The target is the minor tail protein, with the sequence: MSAYPYEVHETEAHGTEVVLDAIVTTPGGEVVAGMATRGLGSWTFTLFDGHGGDASGFALDTADARNLLQFHAALLSRTLTAEAVAS

The starting antibody Fv, numbered sequentially along each chain (prefixes H: and L:, with target residues unprefixed), is: VH: QVQLVQSGAEVKKPGASVKVSCKASGYTARFSFMHWVRQAPGQGLEWMGRIMLADGAAKYAPRLQDRVTMTRDTSTSTVYMELSSLRSEDTAVYYCAREYYGGDSDNLFSFYWGQGTTVTVSS VL: DVVMTQSPLSLPVTLGQPASISCKSSQSENAELIQFNLNWFQQRPGQSPRRLIYKLSNRASGVPDRFSGSGSGTDFTLKISRVEAEDVGVYYCMQMAESPYTFGQGTRLEIK

A model of the two together, with the target as the first chain:
């Protein structure tokens, strides 16, 4: 079974604040894999495990933030796909 | 504009459970979290937990995690918070609050509160 | 748990004068993330809270520019440049970086 599709979106808000979000699409709906925002000169991110858990950190720049979100979304996609098969 | 309407006041005896509902209306953003926050009479605010509306995944304050359950019903746009094994210390106003991380620039990171639900636990 | 400590707890202010409310977080390994996930809420008498400031210094939609948030490290400040009668209420800081999310104990602002 192929892993669930995922994507990272970018939205600019409040002029200078940039938001990235990462979503895994499952048959049960969208699962939020993470988000990142740029404010006050720093990127912060939060990653979600699909089960209520989360973890936060800093990214170096926009490319780093996007790469972190894409990597985590890919991992979460594979994890959720494996959980669905095992059910 | 999102509006949150909570269920009515409850009076409970110690040891019972209470289930408070929070119905959302209006536009739904890409990311939406429903937080539950309570306020005991004359006291400050206490965060109880949150549920992610998209997938129903929830995170609870550790002090309450053994007694609280949050669920959602996407067909009715309603979130529920159930608190079991009630004690007199659980007497409070219970608020739902919806947090957005998407939408237009005027609503980005918006945080809207319901009207509150009074729960009274007495013998 | 991260403890958020506000001062003063009671703040009488003359109408038209500035007001300043302090909020300090306890030490934690996530201190930098607390700074970027700091919120301020206002609760008017008999009403639900509303958010004034998110992510340290960003005003929420519809919040007058007389409100500003600032801070660094563990020390944060909400300022009101000119207090108006409608500003009466209780103000809470809140960190949303480390679970459980926690509020300060509140600062009651009154017109003297």
């Amino acid at each position: 079974m192929s892993a669930y599709p995922y994507e990272v979106h970018e939205t600019e808000a409040h002029g200078t604040e940039v938001v990235l979000d990462a979503i895994v699409t499952t048959p049960g709906g969208e699962v939020v894999a993470g988000m990142a925002t740029r404010g006050l000169g720093s990127w912060t991110f939060t990653l979600f495990d699909g089960h209520g858990g989360d973890a936060s950190g800093f990214a170096l720049d926009t490319a780093d933030a996007r790469n972190l979100l894409q990597f985590h979304a890919a991992l979460l996609s594979r994890t959720l796909t494996a959980e669905a098969v095992a059910s | 504009q999102v509006q949150l309407v909570q269920s009515g006041a409850e009076v409970k005896k110690p040891g019972a459970s209470v289930k408070v509902s929070c119905k959302a209306s209006g536009y739904t953003a890409r990311f939406s979290f429903m937080h539950w926050v309570r306020q005991a009479p004359g006291q400050g605010l206490e965060w109880m937990g949150r549920i992610m509306l998209a997938d129903g995944a929830a995170k609870y304050a550790p002090r309450l995690q053994d007694r609280v359950t949050m669920t959602r019903d996407t067909s009715t746009s309603t979130v529920y918070m159930e608190l079991s094994s009630l004690r007199s210390e659980d007497t409070a106003v219970y608020y739902c609050a919806r947090e957005y991380y998407g939408g237009d620039s005027d609503n980005l990171f918006s945080f809207y509160w319901g009207q509150g639900t009074t729960v009274t636990v007495s013998s | 748990d991260v403890v958020m400590t506000q001062s003063p707890l009671s703040l009488p202010v003359t109408l038209g004068q500035p007001a300043s409310i302090s909020c300090k977080s306890s030490q934690s390994e996530n201190a930098e993330l607390i700074q970027f996930n700091l919120n301020w809420f206002q609760q008017r008498p008999g009403q639900s809270p509303r958010r004034l400031i998110y992510k340290l210094s960003n005003r929420a939609s519809g919040v007058p520019d007389r409100f500003s948030g600032s801070g660094s490290g563990t020390d944060f400040t909400l300022k009101i440049s000119r207090v108006e009668a409608e500003d009466v209420g209780v103000y809470y800081c809140m960190q949303m970086a480390e679970s459980p999310y926690t509020f300060g104990q509140g600062t009651r602002l009154e017109i003297k």

All structures and binding effects described here are computed, and only experiment could confirm them.

## Design 1: L:Phe36→Val

L:Phe36, in CDR-L1, rests against Leu40, Ser42, Thr44 and Phe58. With valine, the design is a far poorer predicted binder, and the starting antibody remains the template. No reliable binding pose emerges, perhaps because valine is too short to span the patch that the ring covers.

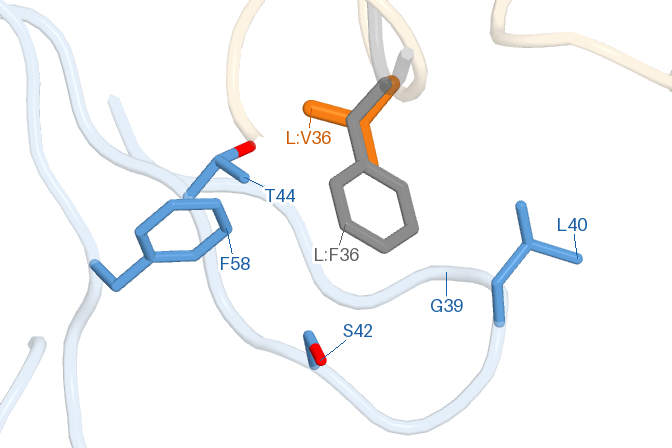
L:Phe36→Val overlaid on the template's pose near Leu40, Ser42, Thr44 and Phe58, with the old side chain gray, the new orange and target residues blue. In every panel, a dashed line is a polar contact in that particular model; the text follows the consensus of the predictions, so the two can differ.

## Design 2: H:Phe31→Val + L:Asn58→Phe

H:Phe31 in CDR-H1 contacts Asp21, while L:Asn58 in CDR-L2 only grazes Glu17. The pair is far superior by the score and becomes the template. H:Val31 meets Asp21 and Val32, L:Phe58 covers Glu17, Gly39 and Leu40, and H:Leu108 gains Thr11, Glu17 and Val18. The antibody may be seating more closely, although this design alone cannot apportion the credit.

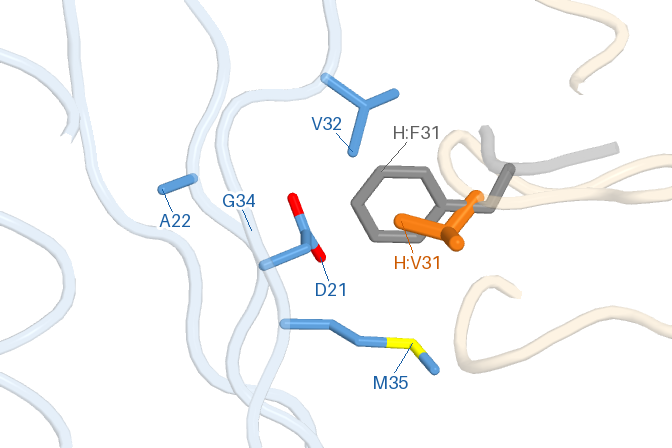
H:Phe31→Val beside Asp21, Val32 and Met35.

## Design 3: H:Tyr100→Asp

H:Tyr100, in CDR-H3, makes no persistent contact with the target. Aspartate gives a better predicted binder and is carried forward. It has no lasting partner on the target either, so the contacts do not explain the gain.

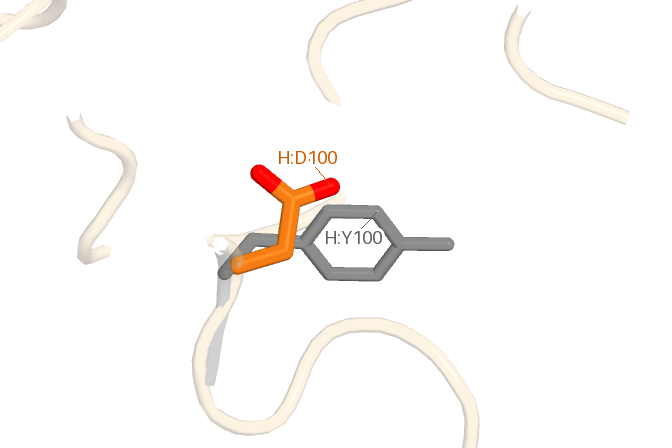
H:Tyr100→Asp, with no target residue near enough to draw.

## Design 4: H:Gly102→Leu

H:Gly102 in CDR-H3 lightly brushes Thr11 and Val19. By the score, the mutant is far inferior to the template, which stands. The antibody adopts a different pose, with leucine against Leu47, Phe48, Asp49, Asp54 and Ala55. The original arrangement probably needs the small size or backbone freedom of glycine.

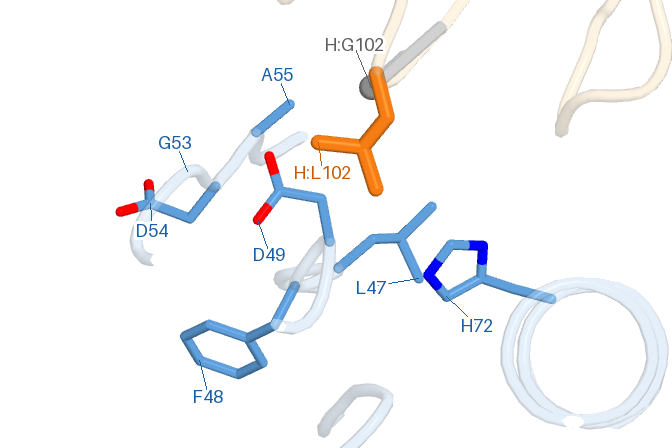
H:Gly102→Leu near Leu47, Phe48, Asp49 and Asp54, with the template overlaid on the new pose.

## Design 5: H:Val31→Ile + L:Phe58→Asn

H:Val31 touches Asp21 and Val32, and L:Phe58 lies over Glu17, Gly39 and Leu40. Predicted binding is essentially unchanged, and the template is kept. Isoleucine additionally reaches Met35, asparagine retains only Leu40, and H:Arg30 loses Ile23. The mutations may each be neutral, or their effects may cancel.

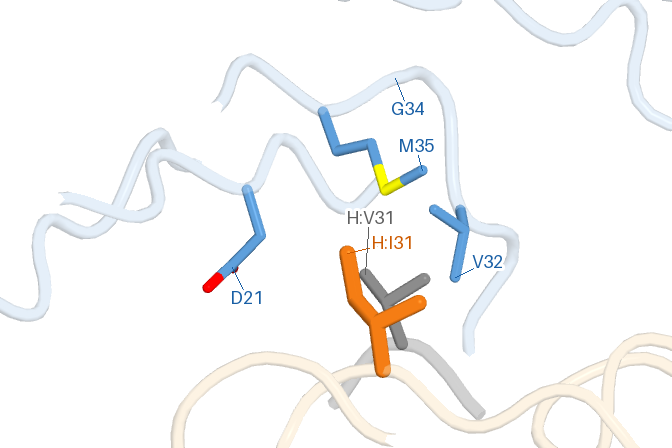
H:Val31→Ile beside Asp21, Val32, Gly34 and Met35.

## Design 6: H:Asp55→Thr + L:Lys55→Val

H:Asp55 in CDR-H2 sits against Val31, and L:Lys55 in CDR-L2 hydrogen-bonds to Thr37. Replacing both yields a much poorer predicted binder, which is set aside. The complex cannot be modelled with confidence. Valine's side chain cannot supply the bond to Thr37, but either mutation could be responsible.

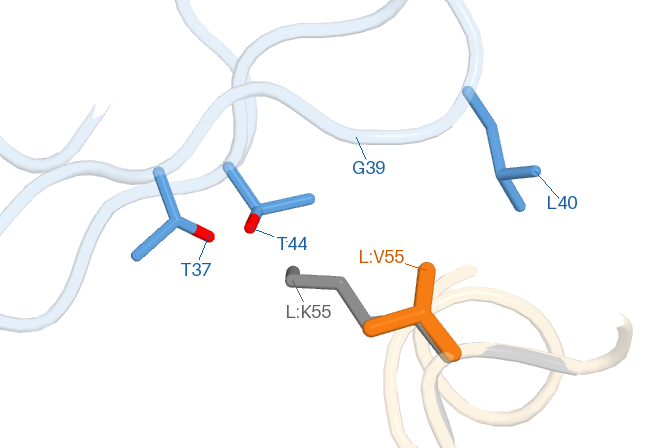
L:Lys55→Val overlaid on the template's pose near Thr37, Leu40 and Thr44.

## Design 7: H:Arg30→Asn + H:Asp55→Phe

H:Arg30 in CDR-H1 forms a salt bridge with Asp21, hydrogen-bonds to His9 and leans on Ile23, while H:Asp55 contacts Val31. The design is far inferior by the score and is dropped. It has no dependable pose. Asparagine lacks arginine's charge and reach, and phenylalanine may crowd the target near Val31, but these effects are not separated.

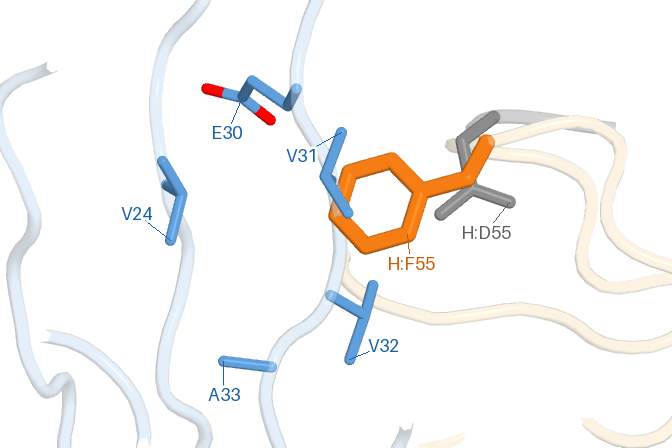
H:Asp55→Phe overlaid on the template's pose near Glu30, Val31 and Val32.

## Design 8: H:Leu108→Ile

H:Leu108 in CDR-H3 lies across two strand segments, Thr11 to Ala13 and Glu17 to Val19. Its isomer makes a better predicted binder, which becomes the template. Isoleucine keeps all these partners except Glu12. The gain may therefore reflect shape, with branching nearer the backbone fitting the strand surface more comfortably.

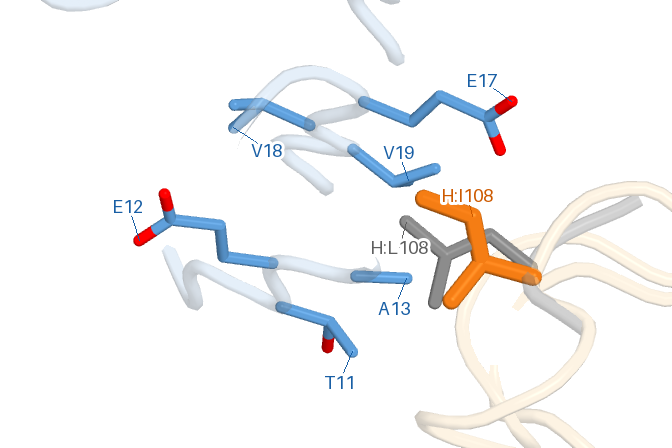
H:Leu108→Ile among Thr11, Ala13, Glu17, Val18 and Val19.

## Design 9: H:Phe109→Tyr + L:Phe36→Tyr

H:Phe109 in CDR-H3 contacts Glu17, Val19 and Thr37, and L:Phe36 covers Leu40, Ser42, Thr44 and Phe58. The result is about level with the template by the score and is not adopted. Both rings keep their partners, and hydrogen bonds appear from H:Tyr109 to the Val18 backbone and from L:Tyr36 to Ser42, while H:Tyr101 loses Val19. The new bonds may merely repay the cost of stripping water from the hydroxyls.

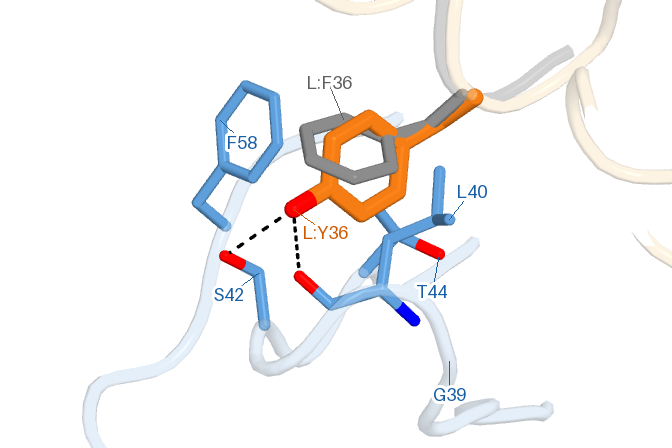
L:Phe36→Tyr beside Leu40, Ser42, Thr44 and Phe58.

## Design 10: L:Glu32→His

L:Glu32 in CDR-L1 rests on the target's Phe58. Histidine produces a far poorer predicted binder, so glutamate stays. The imidazole ring may fit badly here, but without a trustworthy pose the cause remains uncertain.

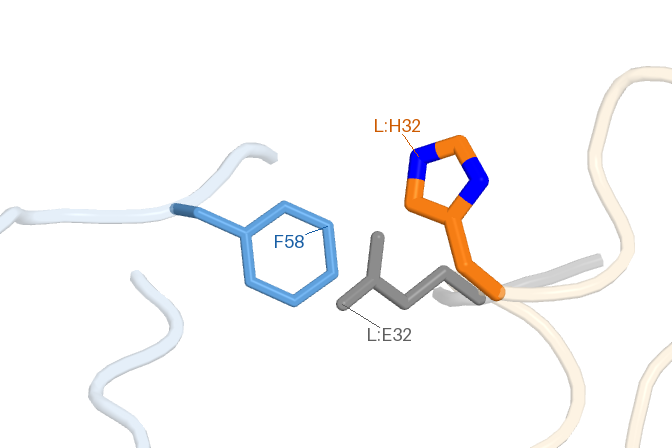
L:Glu32→His overlaid on the template's pose beside Phe58.

## Design 11: H:Arg30→Tyr + H:Asp55→Leu

H:Arg30 engages His9, Asp21 and Ile23, and in this template H:Asp55 both touches Val31 and hydrogen-bonds to the Val32 backbone. By the score, the double mutant is greatly inferior, and the template is retained. No convincing pose is found. Tyrosine cannot keep the salt bridge, and leucine has no side-chain group for hydrogen bonding, so lost polar interactions at either site are a plausible cause.

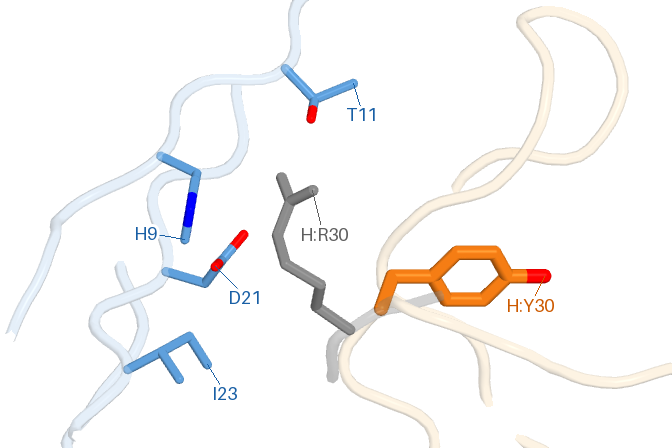
H:Arg30→Tyr overlaid on the template's pose near His9, Asp21 and Ile23.

## Design 12: H:Tyr101→Ile + L:Glu32→Leu

H:Tyr101 in CDR-H3 spans Val19, Met35 and Thr37, while L:Glu32 touches Phe58. This is a poorer predicted binder and goes no further. Leucine keeps Phe58 and the H:Gly103 backbone gains a hydrogen bond to Thr11, but isoleucine no longer reaches Thr37. Reduced coverage could explain the decline, though a cost from leucine is not excluded.

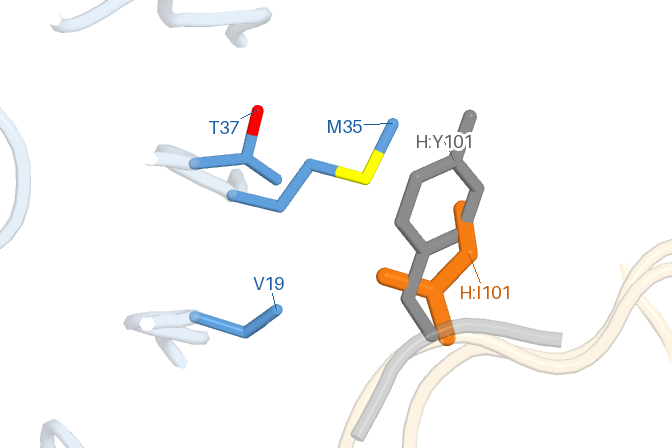
H:Tyr101→Ile beside Val19, Met35 and Thr37.

## Design 13: H:Val31→Ile + H:Ser105→Met

H:Val31 contacts Asp21 and Val32, and H:Ser105 in CDR-H3 just skims Glu12 and Ala13. The combination proves far inferior by the score and is discarded. Isoleucine keeps the same partners and methionine settles against Glu12 and Ala13, but H:Met52 loses Val32, and H:Asp55 loses both Val31 and its bond to Val32. Since isoleucine is tolerated in design 5, methionine, alone or with it, may be levering CDR-H2 away.

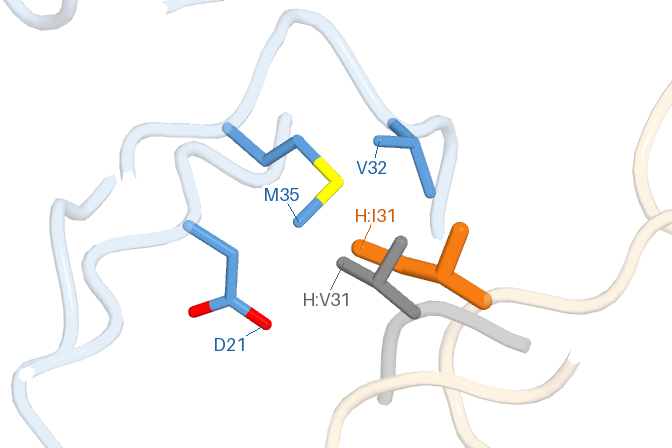
H:Val31→Ile beside Asp21, Val32 and Met35.

## Design 14: H:Asp106→Arg + L:Glu32→Pro

H:Asp106 in CDR-H3 hydrogen-bonds to His14 through its backbone, and L:Glu32 lies against Phe58. The design is a comparable predicted binder, leaving the template in place. Both contacts survive, and H:Phe33 gains Met35. A backbone bond can outlast a charge reversal, and neither acidic side chain appears essential.

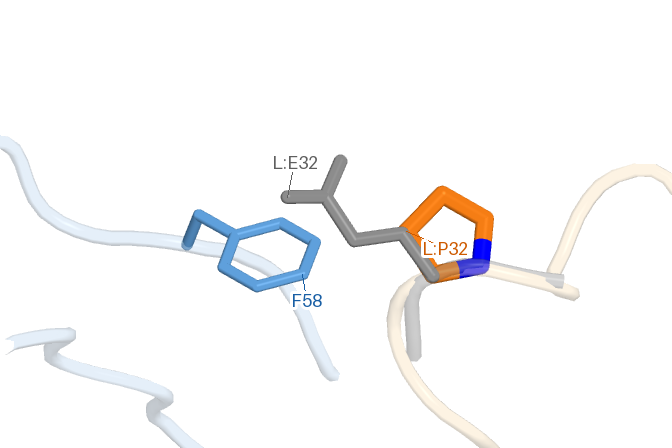
L:Glu32→Pro beside Phe58.

## Design 15: L:Phe58→Asn

L:Phe58 covers Glu17, Gly39 and Leu40. Restoring asparagine alone is neither superior nor inferior by the score, and the template is unchanged. Asparagine touches Leu40 and hydrogen-bonds to its backbone. Elsewhere, H:Phe33 gains Met35, H:Asp55 loses its bond to Val32, and L:Phe36 loses Leu40 and Thr44. This neutral reversion suggests that H:Phe31→Val supplies most of the gain in design 2.

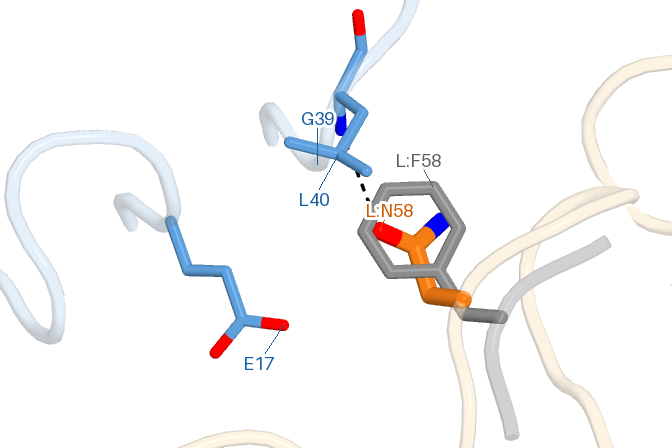
L:Phe58→Asn beside Glu17, Gly39 and Leu40.

## What the predictions favor

The best of the series is design 8, a far better predicted binder than the start, with a confidently modelled interface. It carries H:Phe31→Val + H:Tyr100→Asp + H:Leu108→Ile + L:Asn58→Phe.

Its sequence is: VH: QVQLVQSGAEVKKPGASVKVSCKASGYTARVSFMHWVRQAPGQGLEWMGRIMLADGAAKYAPRLQDRVTMTRDTSTSTVYMELSSLRSEDTAVYYCAREDYGGDSDNIFSFYWGQGTTVTVSS VL: DVVMTQSPLSLPVTLGQPASISCKSSQSENAELIQFNLNWFQQRPGQSPRRLIYKLSFRASGVPDRFSGSGSGTDFTLKISRVEAEDVGVYYCMQMAESPYTFGQGTRLEIK

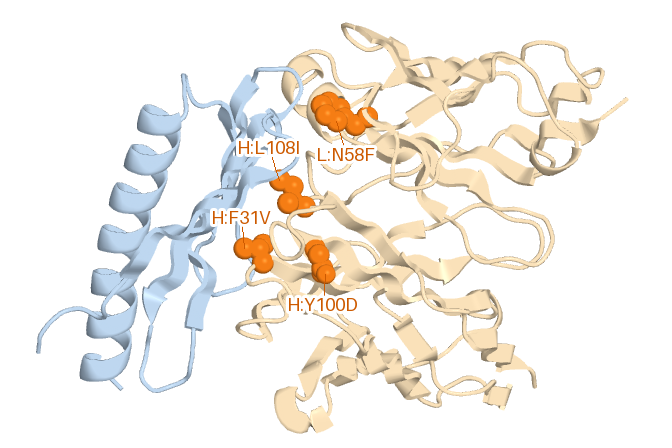
The final complex, with the target pale blue, the antibody pale orange and side chains that differ from the start as orange spheres.

Against this strand-rich site, the predictions favor compact, branched hydrophobic residues at H:31 and H:108, and aromatic rings at H:101, H:109 and L:36, with tyrosine tolerated at the last two together. Around this packing lie modelled salt bridges from H:Arg30 to Asp21 and from H:Arg50 and H:Lys59 to Asp54, along with hydrogen bonds from H:Asp55 to Val32 and L:Lys55 to Thr37, though none is tested singly. Aspartate is preferred to tyrosine at H:100, while L:58 and H:106 appear permissive.

The predictions disfavor leucine in place of H:Gly102, valine at L:36, histidine at L:32, and probably phenylalanine at H:31 and methionine at H:105. They also argue against replacing H:Asp55 together with H:Arg30 or L:Lys55. Overall, they favor side chains that fit the existing pose and preserve its polar partners over those that simply add contacts.